# Substitutions in an antibody Fv against a bacterial SnoaL-like protein

The starting design is an antibody Fv modelled against a bacterial SnoaL-like domain-containing protein. All structures and binding effects here come from computer prediction, not from experiment.

Target: MTDKLSDEQLAQLFAKQEITERLAAYCRAMDRIDLDLARSVFHPDAVLDYGAMFTGSTDEFAEFIGAVHPAFEGHVHHLGSIGINVHGDEAGSEAYVISRLRSRMDDGTFSDFVSYGRYVDEWQRRQGIWRISRRHYLHVLDETRPITAPAFPAGGSRDRNDPVYGALERPGKQNS

Starting design: VH: QVQLLESGAELARPGASVKLSCKASGYDFTVYQMQWVRQRPGQGLEWIGAISIFYDLKRYSQKFKGKATLTADTSSSTASMQLSSLASEDSAVYYCARVSLSSHYWGQGTSVTVSS VL: DIQMTQSPSSLSASLGGKVTITCKANQDIRKFLAWYQHKPGKGPRLLIYYADRLASGISSRFSGSGSGRDYSFSISNLEPEDAATYYCLQSGGQAATFGGGTKLEIK

The two are predicted to dock like this:
Amino acid sequence: MTDKLSDEQLAQLFAKQEITERLAAYCRAMDRIDLDLARSVFHPDAVLDYGAMFTGSTDEFAEFIGAVHPAFEGHVHHLGSIGINVHGDEAGSEAYVISRLRSRMDDGTFSDFVSYGRYVDEWQRRQGIWRISRRHYLHVLDETRPITAPAFPAGGSRDRNDPVYGALERPGKQNS
Amino acid sequence: QVQLLESGAELARPGASVKLSCKASGYDFTVYQMQWVRQRPGQGLEWIGAISIFYDLKRYSQKFKGKATLTADTSSSTASMQLSSLASEDSAVYYCARVSLSSHYWGQGTSVTVSS
Amino acid sequence: DIQMTQSPSSLSASLGGKVTITCKANQDIRKFLAWYQHKPGKGPRLLIYYADRLASGISSRFSGSGSGRDYSFSISNLEPEDAATYYCLQSGGQAATFGGGTKLEIK
């Protein structure tokens, strides 16, 4: 390798890193029901296609999540393998995801819906910022699991009070 | 245009059951949850429950568990609520509503009268 | 179920004035709180969602604020059509809960 990366190589690295962090931010937004963060991952005119689960705009998606997801007992989105190809101000990506949605049942037990899927995304850089322009969620397989009583209470919070918001700002920043 | 057409008024004896329906049109019935609310004469609004049609998940106020049963029929785009073991305190106007975070559409209400 | 305490239960105010109504939850509801206007013979009307966001088509005379357990709703420049009963509704828990309501009379 040379002693220096070309401007094109640096642009590729920064684009791939920003896209990767946007994908992680999406998962964080879903898990904390952070609708502003969820919107920020997508361009305002993005098309989101989750098949039979949902098809629509970014705003419609945020409306759906905000109306329905607060009532779950908890959920987690676990991002896996990611591949990214960058072509100037456009990019494509594939990311594997495992999602788990926990519901409290009438008898006091829990039921987890676990979904294995892939985010197949088209990206555009506009005004220096990479965001998703088209999201295609591809379901792969799922299961529903009955859950015995959890051993520990969940840590953190499903809102902006979660410690992650402080941690992603600079270390040592004081809470106000 | 989103429209919710509720079934007609019900007159019932104590101990009976009734089934109220709410036929939806003008939107994707499976994407949005349907909620049910009642108002007894001279009282405030009471949230009864909701069905997330997408997830086939039902939520009930503790007061209405065992009283109300929510179902949805996607082929007819109709949400239903069965009220069982009716008593005089169940006399009320019952509303269905399609709910998203920032928007709502309500039926005009179905009157249920329970008379001895 | 999360309990909502709405205050006051009734109030009377003059045209052009301002009123404030509060709702307090017995646990954190993470700003998943809406404010509704309800008039006899009509379905409830959404005014405010997510504690402080104005619903589409609703006058900016209506406003909301709050977080955690404590929430407020205000109407400024009162008009005759504001006479109604107002409710908060929390949706941060597994089951939603209305506040007890506030009947507003305009003098």

Residues are numbered sequentially along each chain, without an antibody numbering scheme.

The Fv sits on the target's helical stretch from D59 to A71. Heavy-chain CDR-H3 hydrogen-bonds to target E63, while CDR-H2 lies against a hydrophobic patch that includes target M53, F64, V68 and F72. Light-chain F32 rests on target I33, G66 and P70. Each candidate is compared with the parent sequence, the best design up to that point.

## 1. Heavy-chain D28N, L101F and S103R

Heavy-chain D28 in CDR-H1 has no stable contact. In CDR-H3, L101 lies against target E63 and G66, with backbone hydrogen bonds to E63, which S103 only grazes.

Together the substitutions are expected to enhance affinity, and all three enter the parent sequence. F101 keeps the backbone bonds and also reaches target L35, R103 forms salt bridges with target D59 and E63, and N28 brushes target T55. Extra hydrophobic contact and a positive charge beside an acidic helix are plausible reasons, though neither is isolated.

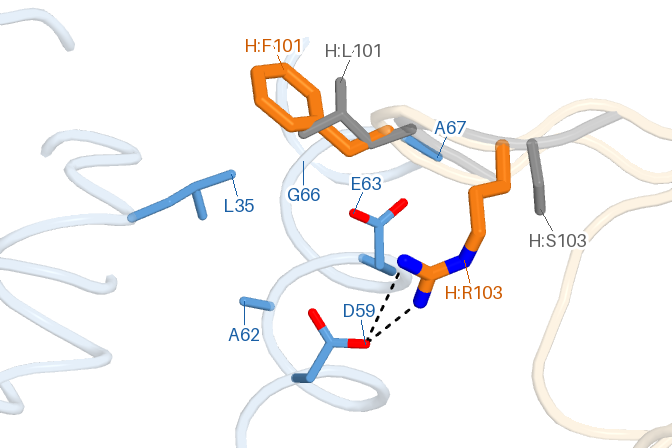
Heavy-chain L101F and S103R near target L35, D59, E63 and G66, with old side chains gray, new ones orange and target residues blue. Each close-up shows one of several predicted models, with close polar atoms joined by dashes; the description keeps to bonds found in a majority of the models.

## 2. Heavy-chain R59S and light-chain R53N

Heavy-chain R59 in CDR-H2 rests on target A71 and hydrogen-bonds to its backbone. Light-chain R53 in CDR-L2 forms a salt bridge with target D36.

This pair is expected to hurt binding. Neither new residue holds a contact, and heavy-chain Q33 loses its bond to the target A67 backbone. The shorter, neutral side chains probably cannot span these gaps, but either could be responsible.

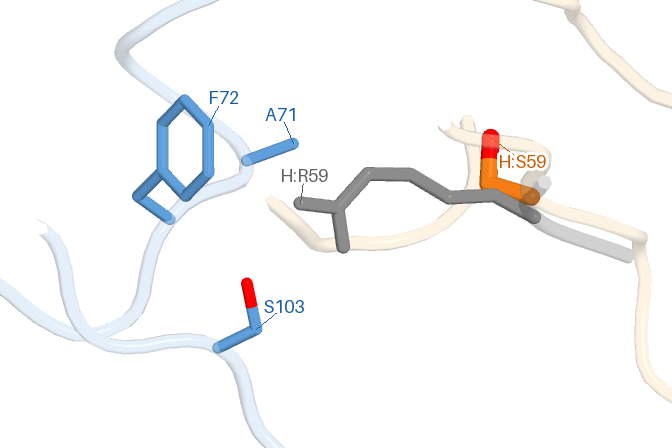
Heavy-chain R59S with target A71, F72 and S103.

## 3. Heavy-chain Y55F and R59N

Heavy-chain Y55 in CDR-H2 nestles among target F64, V68, H69, F72 and L101 and hydrogen-bonds to H69. R59 holds target A71.

The candidate is expected to reduce affinity sharply. F55 retains target V68, F72 and L101 but loses F64 and H69, and N59 scarcely reaches A71. Heavy-chain Q33 also lets go of target A67 and V68. Losing polar anchors at both positions may loosen this side of the interface.

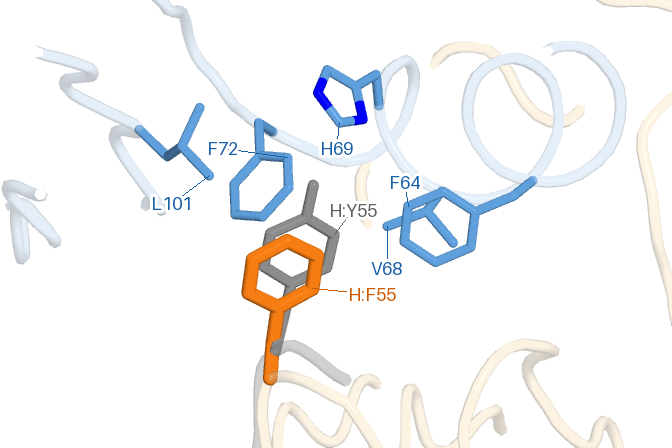
Heavy-chain Y55F among target F64, V68, H69, F72 and L101.

## 4. Heavy-chain Y55F, F101L and R103S

Heavy-chain Y55, bonded to target H69, again loses its hydroxyl. F101, on target L35, E63 and G66, and R103, paired with target D59 and E63, revert to their starting identities.

A large reduction in affinity is expected. F55 now meets target M53, V68 and L101, without the H69 bond. Heavy-chain L101 lacks the L35 contact and the backbone bonds to E63, and S103 has no lasting partner. With both loops weakened, the loss cannot be assigned to one substitution.

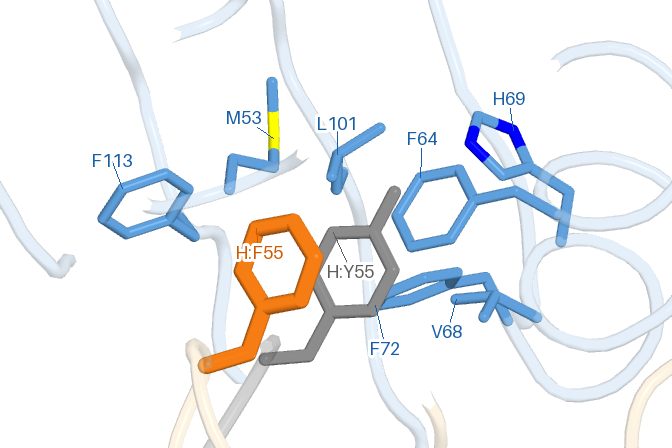
Heavy-chain Y55F with target M53, V68, H69 and L101 among the surrounding residues.

## 5. Heavy-chain Y32G, S100K and R103N

Heavy-chain Y32 in CDR-H1 lies on target E63 and F64 and hydrogen-bonds to the E60 backbone. S100 hydrogen-bonds to target E63, and R103 pairs with D59 and E63.

These substitutions are expected to hurt binding severely. The model finds no reliable placement for the Fv, so new contacts cannot be read. All three original side chains meet E63, and replacing them together may dismantle that cluster.

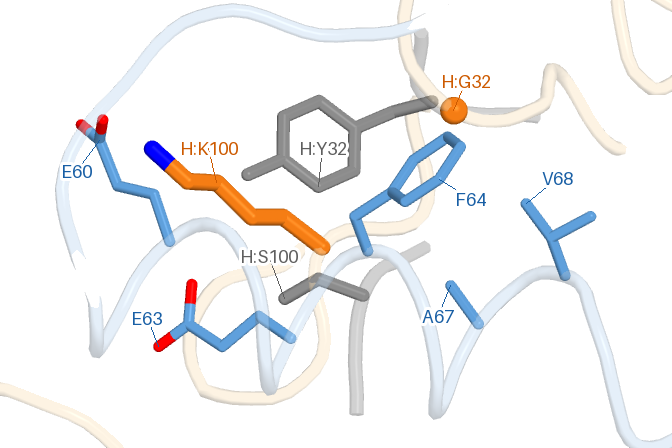
Heavy-chain S100K and Y32G beside target E60, E63, F64 and A67.

## 6. Heavy-chain Y32K

Only heavy-chain Y32 changes, giving up the ring that covers target E63 and F64 and the bond to the E60 backbone.

On its own, this is expected to reduce affinity greatly, and again no dependable pose emerges. Although lysine could complement the nearby glutamates, the position seems to need tyrosine's flat ring and hydroxyl more than a charge.

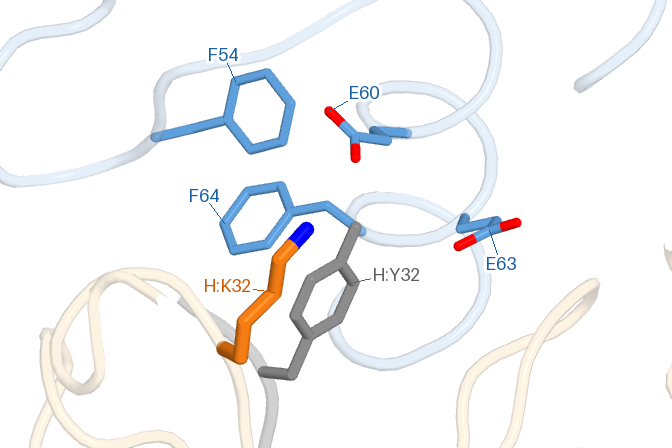
Heavy-chain Y32K near target F54, E60, E63 and F64.

## 7. Heavy-chain Y55F

This candidate removes just the hydroxyl of heavy-chain Y55, the residue that sits in the hydrophobic patch and bonds to target H69.

The substitution is expected to hurt badly, and the complex cannot be placed with confidence. The H69 bond probably helps fix the ring in this pose. Y55F could therefore account for much of the loss in candidates 3 and 4, although the contacts do not explain why those retain a pose.

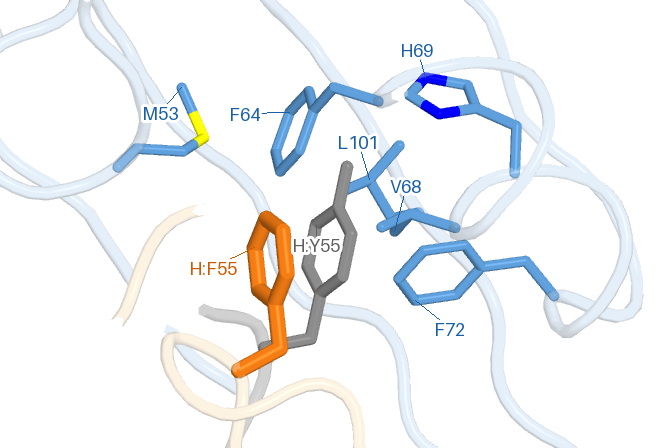
Heavy-chain Y55F with target F64, V68, H69 and F72.

## 8. Heavy-chain Y55S

Serine keeps a hydroxyl at heavy-chain position 55 but removes the ring that contacts target F64, V68, H69, F72 and L101.

Affinity is expected to stay about the same, and the parent sequence is retained. The Fv adopts a different pose, however, with S55 hydrogen-bonded to target D49. The result likely reflects that alternative arrangement, so it does not show that serine can do tyrosine's job in the original one.

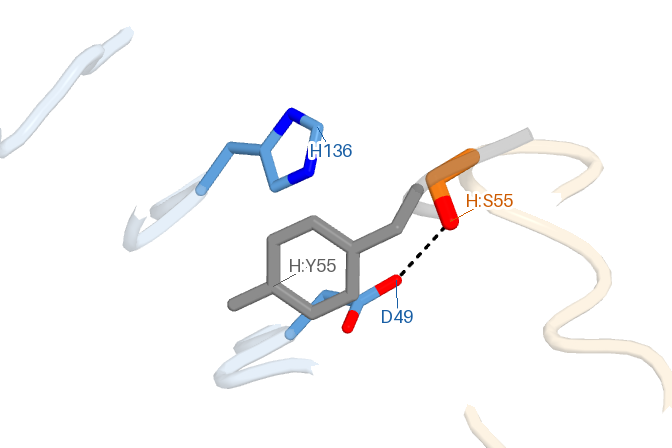
Heavy-chain Y55S near target D49 and H136, with the old binder laid onto the new pose.

## 9. Light-chain A96S

Light-chain A96 in CDR-L3 makes no persistent contact with the target, and serine adds a hydroxyl to it.

The change is expected to help, so A96S joins the parent sequence. S96 has no persistent contact either, which leaves the gain unexplained by the interface. An effect on loop shape is possible.

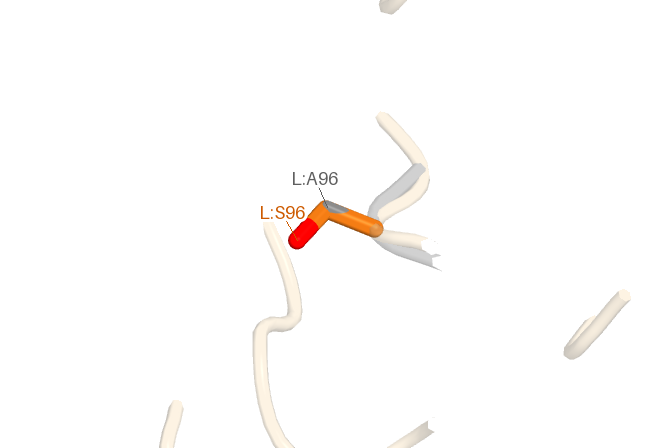
Light-chain A96S, with no target residue close enough to be drawn.

## 10. Heavy-chain Y55H

Histidine puts a smaller polar ring in place of heavy-chain Y55, which bonds to target H69 within the hydrophobic patch.

This is expected to reduce affinity. H55 keeps the H69 bond and contacts target F64, V68 and F72, but no longer packs against H69 or L101. The milder loss than with phenylalanine suggests that, in this pose, the hydrogen bond matters and tyrosine's larger ring adds useful packing.

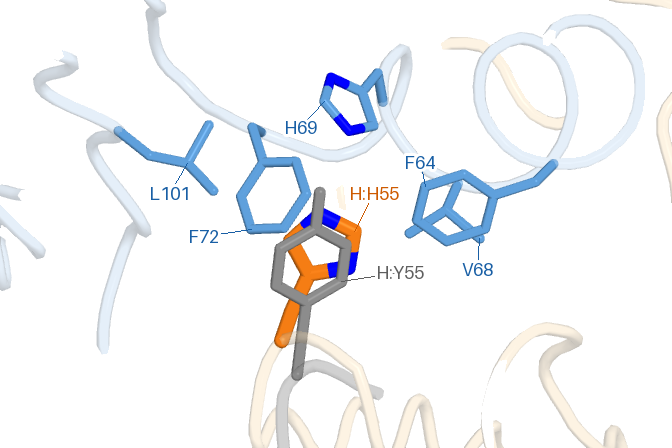
Heavy-chain Y55H among target F64, V68, H69, F72 and L101.

## 11. Heavy-chain N28F and light-chain G93V

Both positions are peripheral: heavy-chain N28 grazes target M53, and light-chain G93 in CDR-L3 grazes A71.

Enlarging the two is expected to hurt binding. F28 only brushes target T55, and V93 skims P70 and A71. The contacts offer no clear cause, though exposed hydrophobic bulk or the loss of glycine's flexibility could contribute.

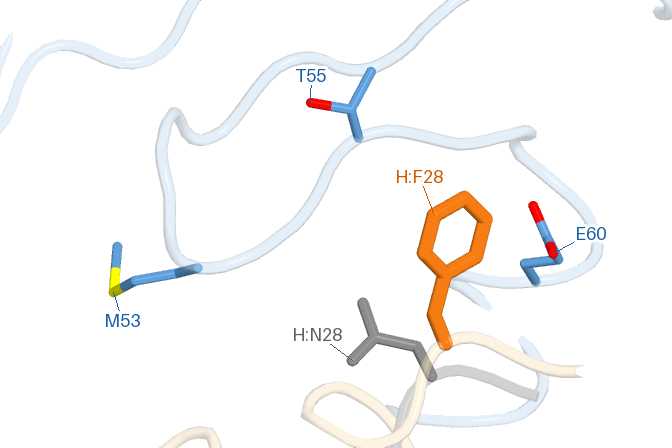
Heavy-chain N28F near target M53, T55 and E60.

## 12. Heavy-chain T30I and light-chain S91Y

Heavy-chain T30 in CDR-H1 makes marginal contact with target M53, as light-chain S91 in CDR-L3 does with P70 and A71.

Affinity is expected to fall steeply. Y91 gains packing on target P70, but I30 has no steady partner, and heavy-chain Y32 loses its hold on target E60, E63 and F64. Either substitution might displace Y32, by reshaping CDR-H1 or by tilting the Fv.

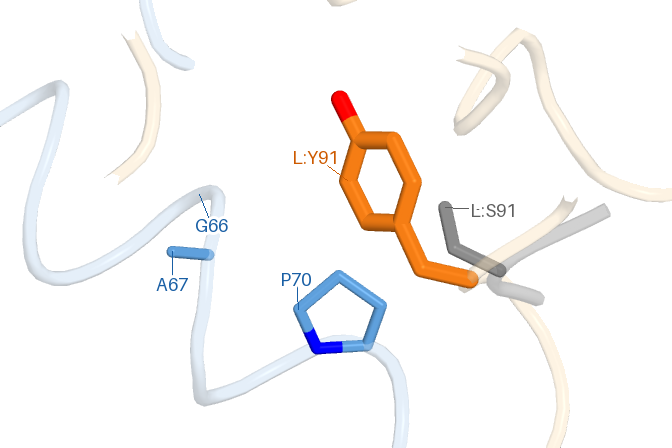
Light-chain S91Y beside target G66, A67 and P70.

## 13. Heavy-chain Y32N and light-chain G93S

Heavy-chain Y32 engages target E60, E63 and F64, whereas light-chain G93 just reaches A71.

The combination is expected to reduce affinity. N32 keeps only a faint contact with F64, and heavy-chain R103 stops packing against E63. S93 remains marginal at target P70 and A71. Losing the tyrosine is the likelier cause, in line with Y32K, although G93S may share in it.

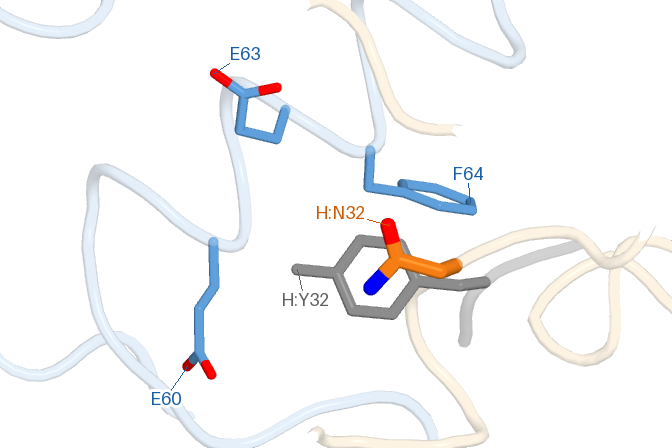
Heavy-chain Y32N with target E60, E63 and F64.

## 14. Heavy-chain M34I and L57F

Heavy-chain M34 in CDR-H1 has no regular target contact, and L57 in CDR-H2 leans on target F72.

This candidate is expected to enhance affinity, and both substitutions are kept. F57 spreads over target A71, F72 and S103, while I34 stays out of contact. The broader ring plausibly covers more of the hydrophobic patch, but an indirect contribution from I34 cannot be excluded.

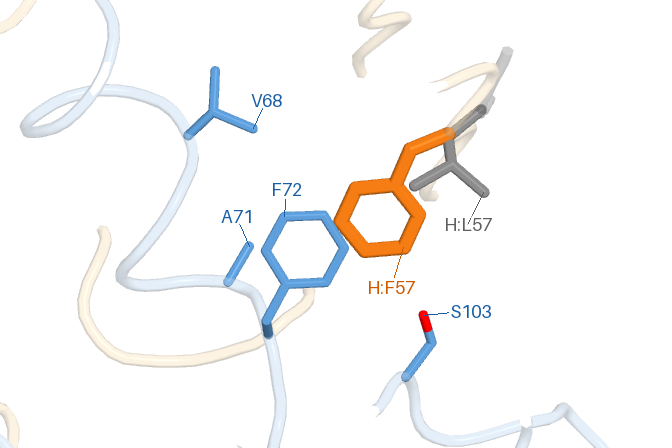
Heavy-chain L57F against target V68, A71, F72 and S103.

## The best design and what the target favors

Candidate 14 is the best design, with a confidently modelled interface and much stronger predicted binding than the start. It carries heavy-chain D28N, M34I, L57F, L101F and S103R, plus light-chain A96S.

Final design: VH: QVQLLESGAELARPGASVKLSCKASGYNFTVYQIQWVRQRPGQGLEWIGAISIFYDFKRYSQKFKGKATLTADTSSSTASMQLSSLASEDSAVYYCARVSFSRHYWGQGTSVTVSS VL: DIQMTQSPSSLSASLGGKVTITCKANQDIRKFLAWYQHKPGKGPRLLIYYADRLASGISSRFSGSGSGRDYSFSISNLEPEDAATYYCLQSGGQASTFGGGTKLEIK

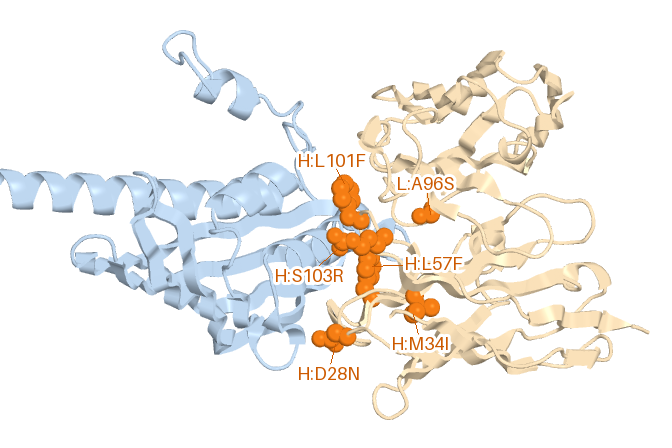
The final complex, with the target pale blue, the binder pale orange and side chains that differ from the start as orange spheres.

The predictions favor tyrosines that both pack and hydrogen-bond along the target helix: heavy-chain Y32 at target E60, E63 and F64, and heavy-chain Y55 at H69 and the surrounding hydrophobic patch. Around target E63, they favor hydrogen bonds from heavy-chain S100, S102 and the CDR-H3 backbone, with R103 supplying a positive charge that also reaches D59. Phenylalanines at heavy-chain positions 57 and 101 appear to suit target F72 and L35, respectively, although each arrives with other substitutions. Long arginines at heavy-chain 59 and light-chain 53 seem worth keeping for target A71 and D36.

The predictions argue against replacing either tyrosine in this pose, even conservatively, and against shortening those arginines. Added bulk at heavy-chain 28 and 30 or light-chain 91 and 93 also looks unfavorable, on the evidence of paired substitutions.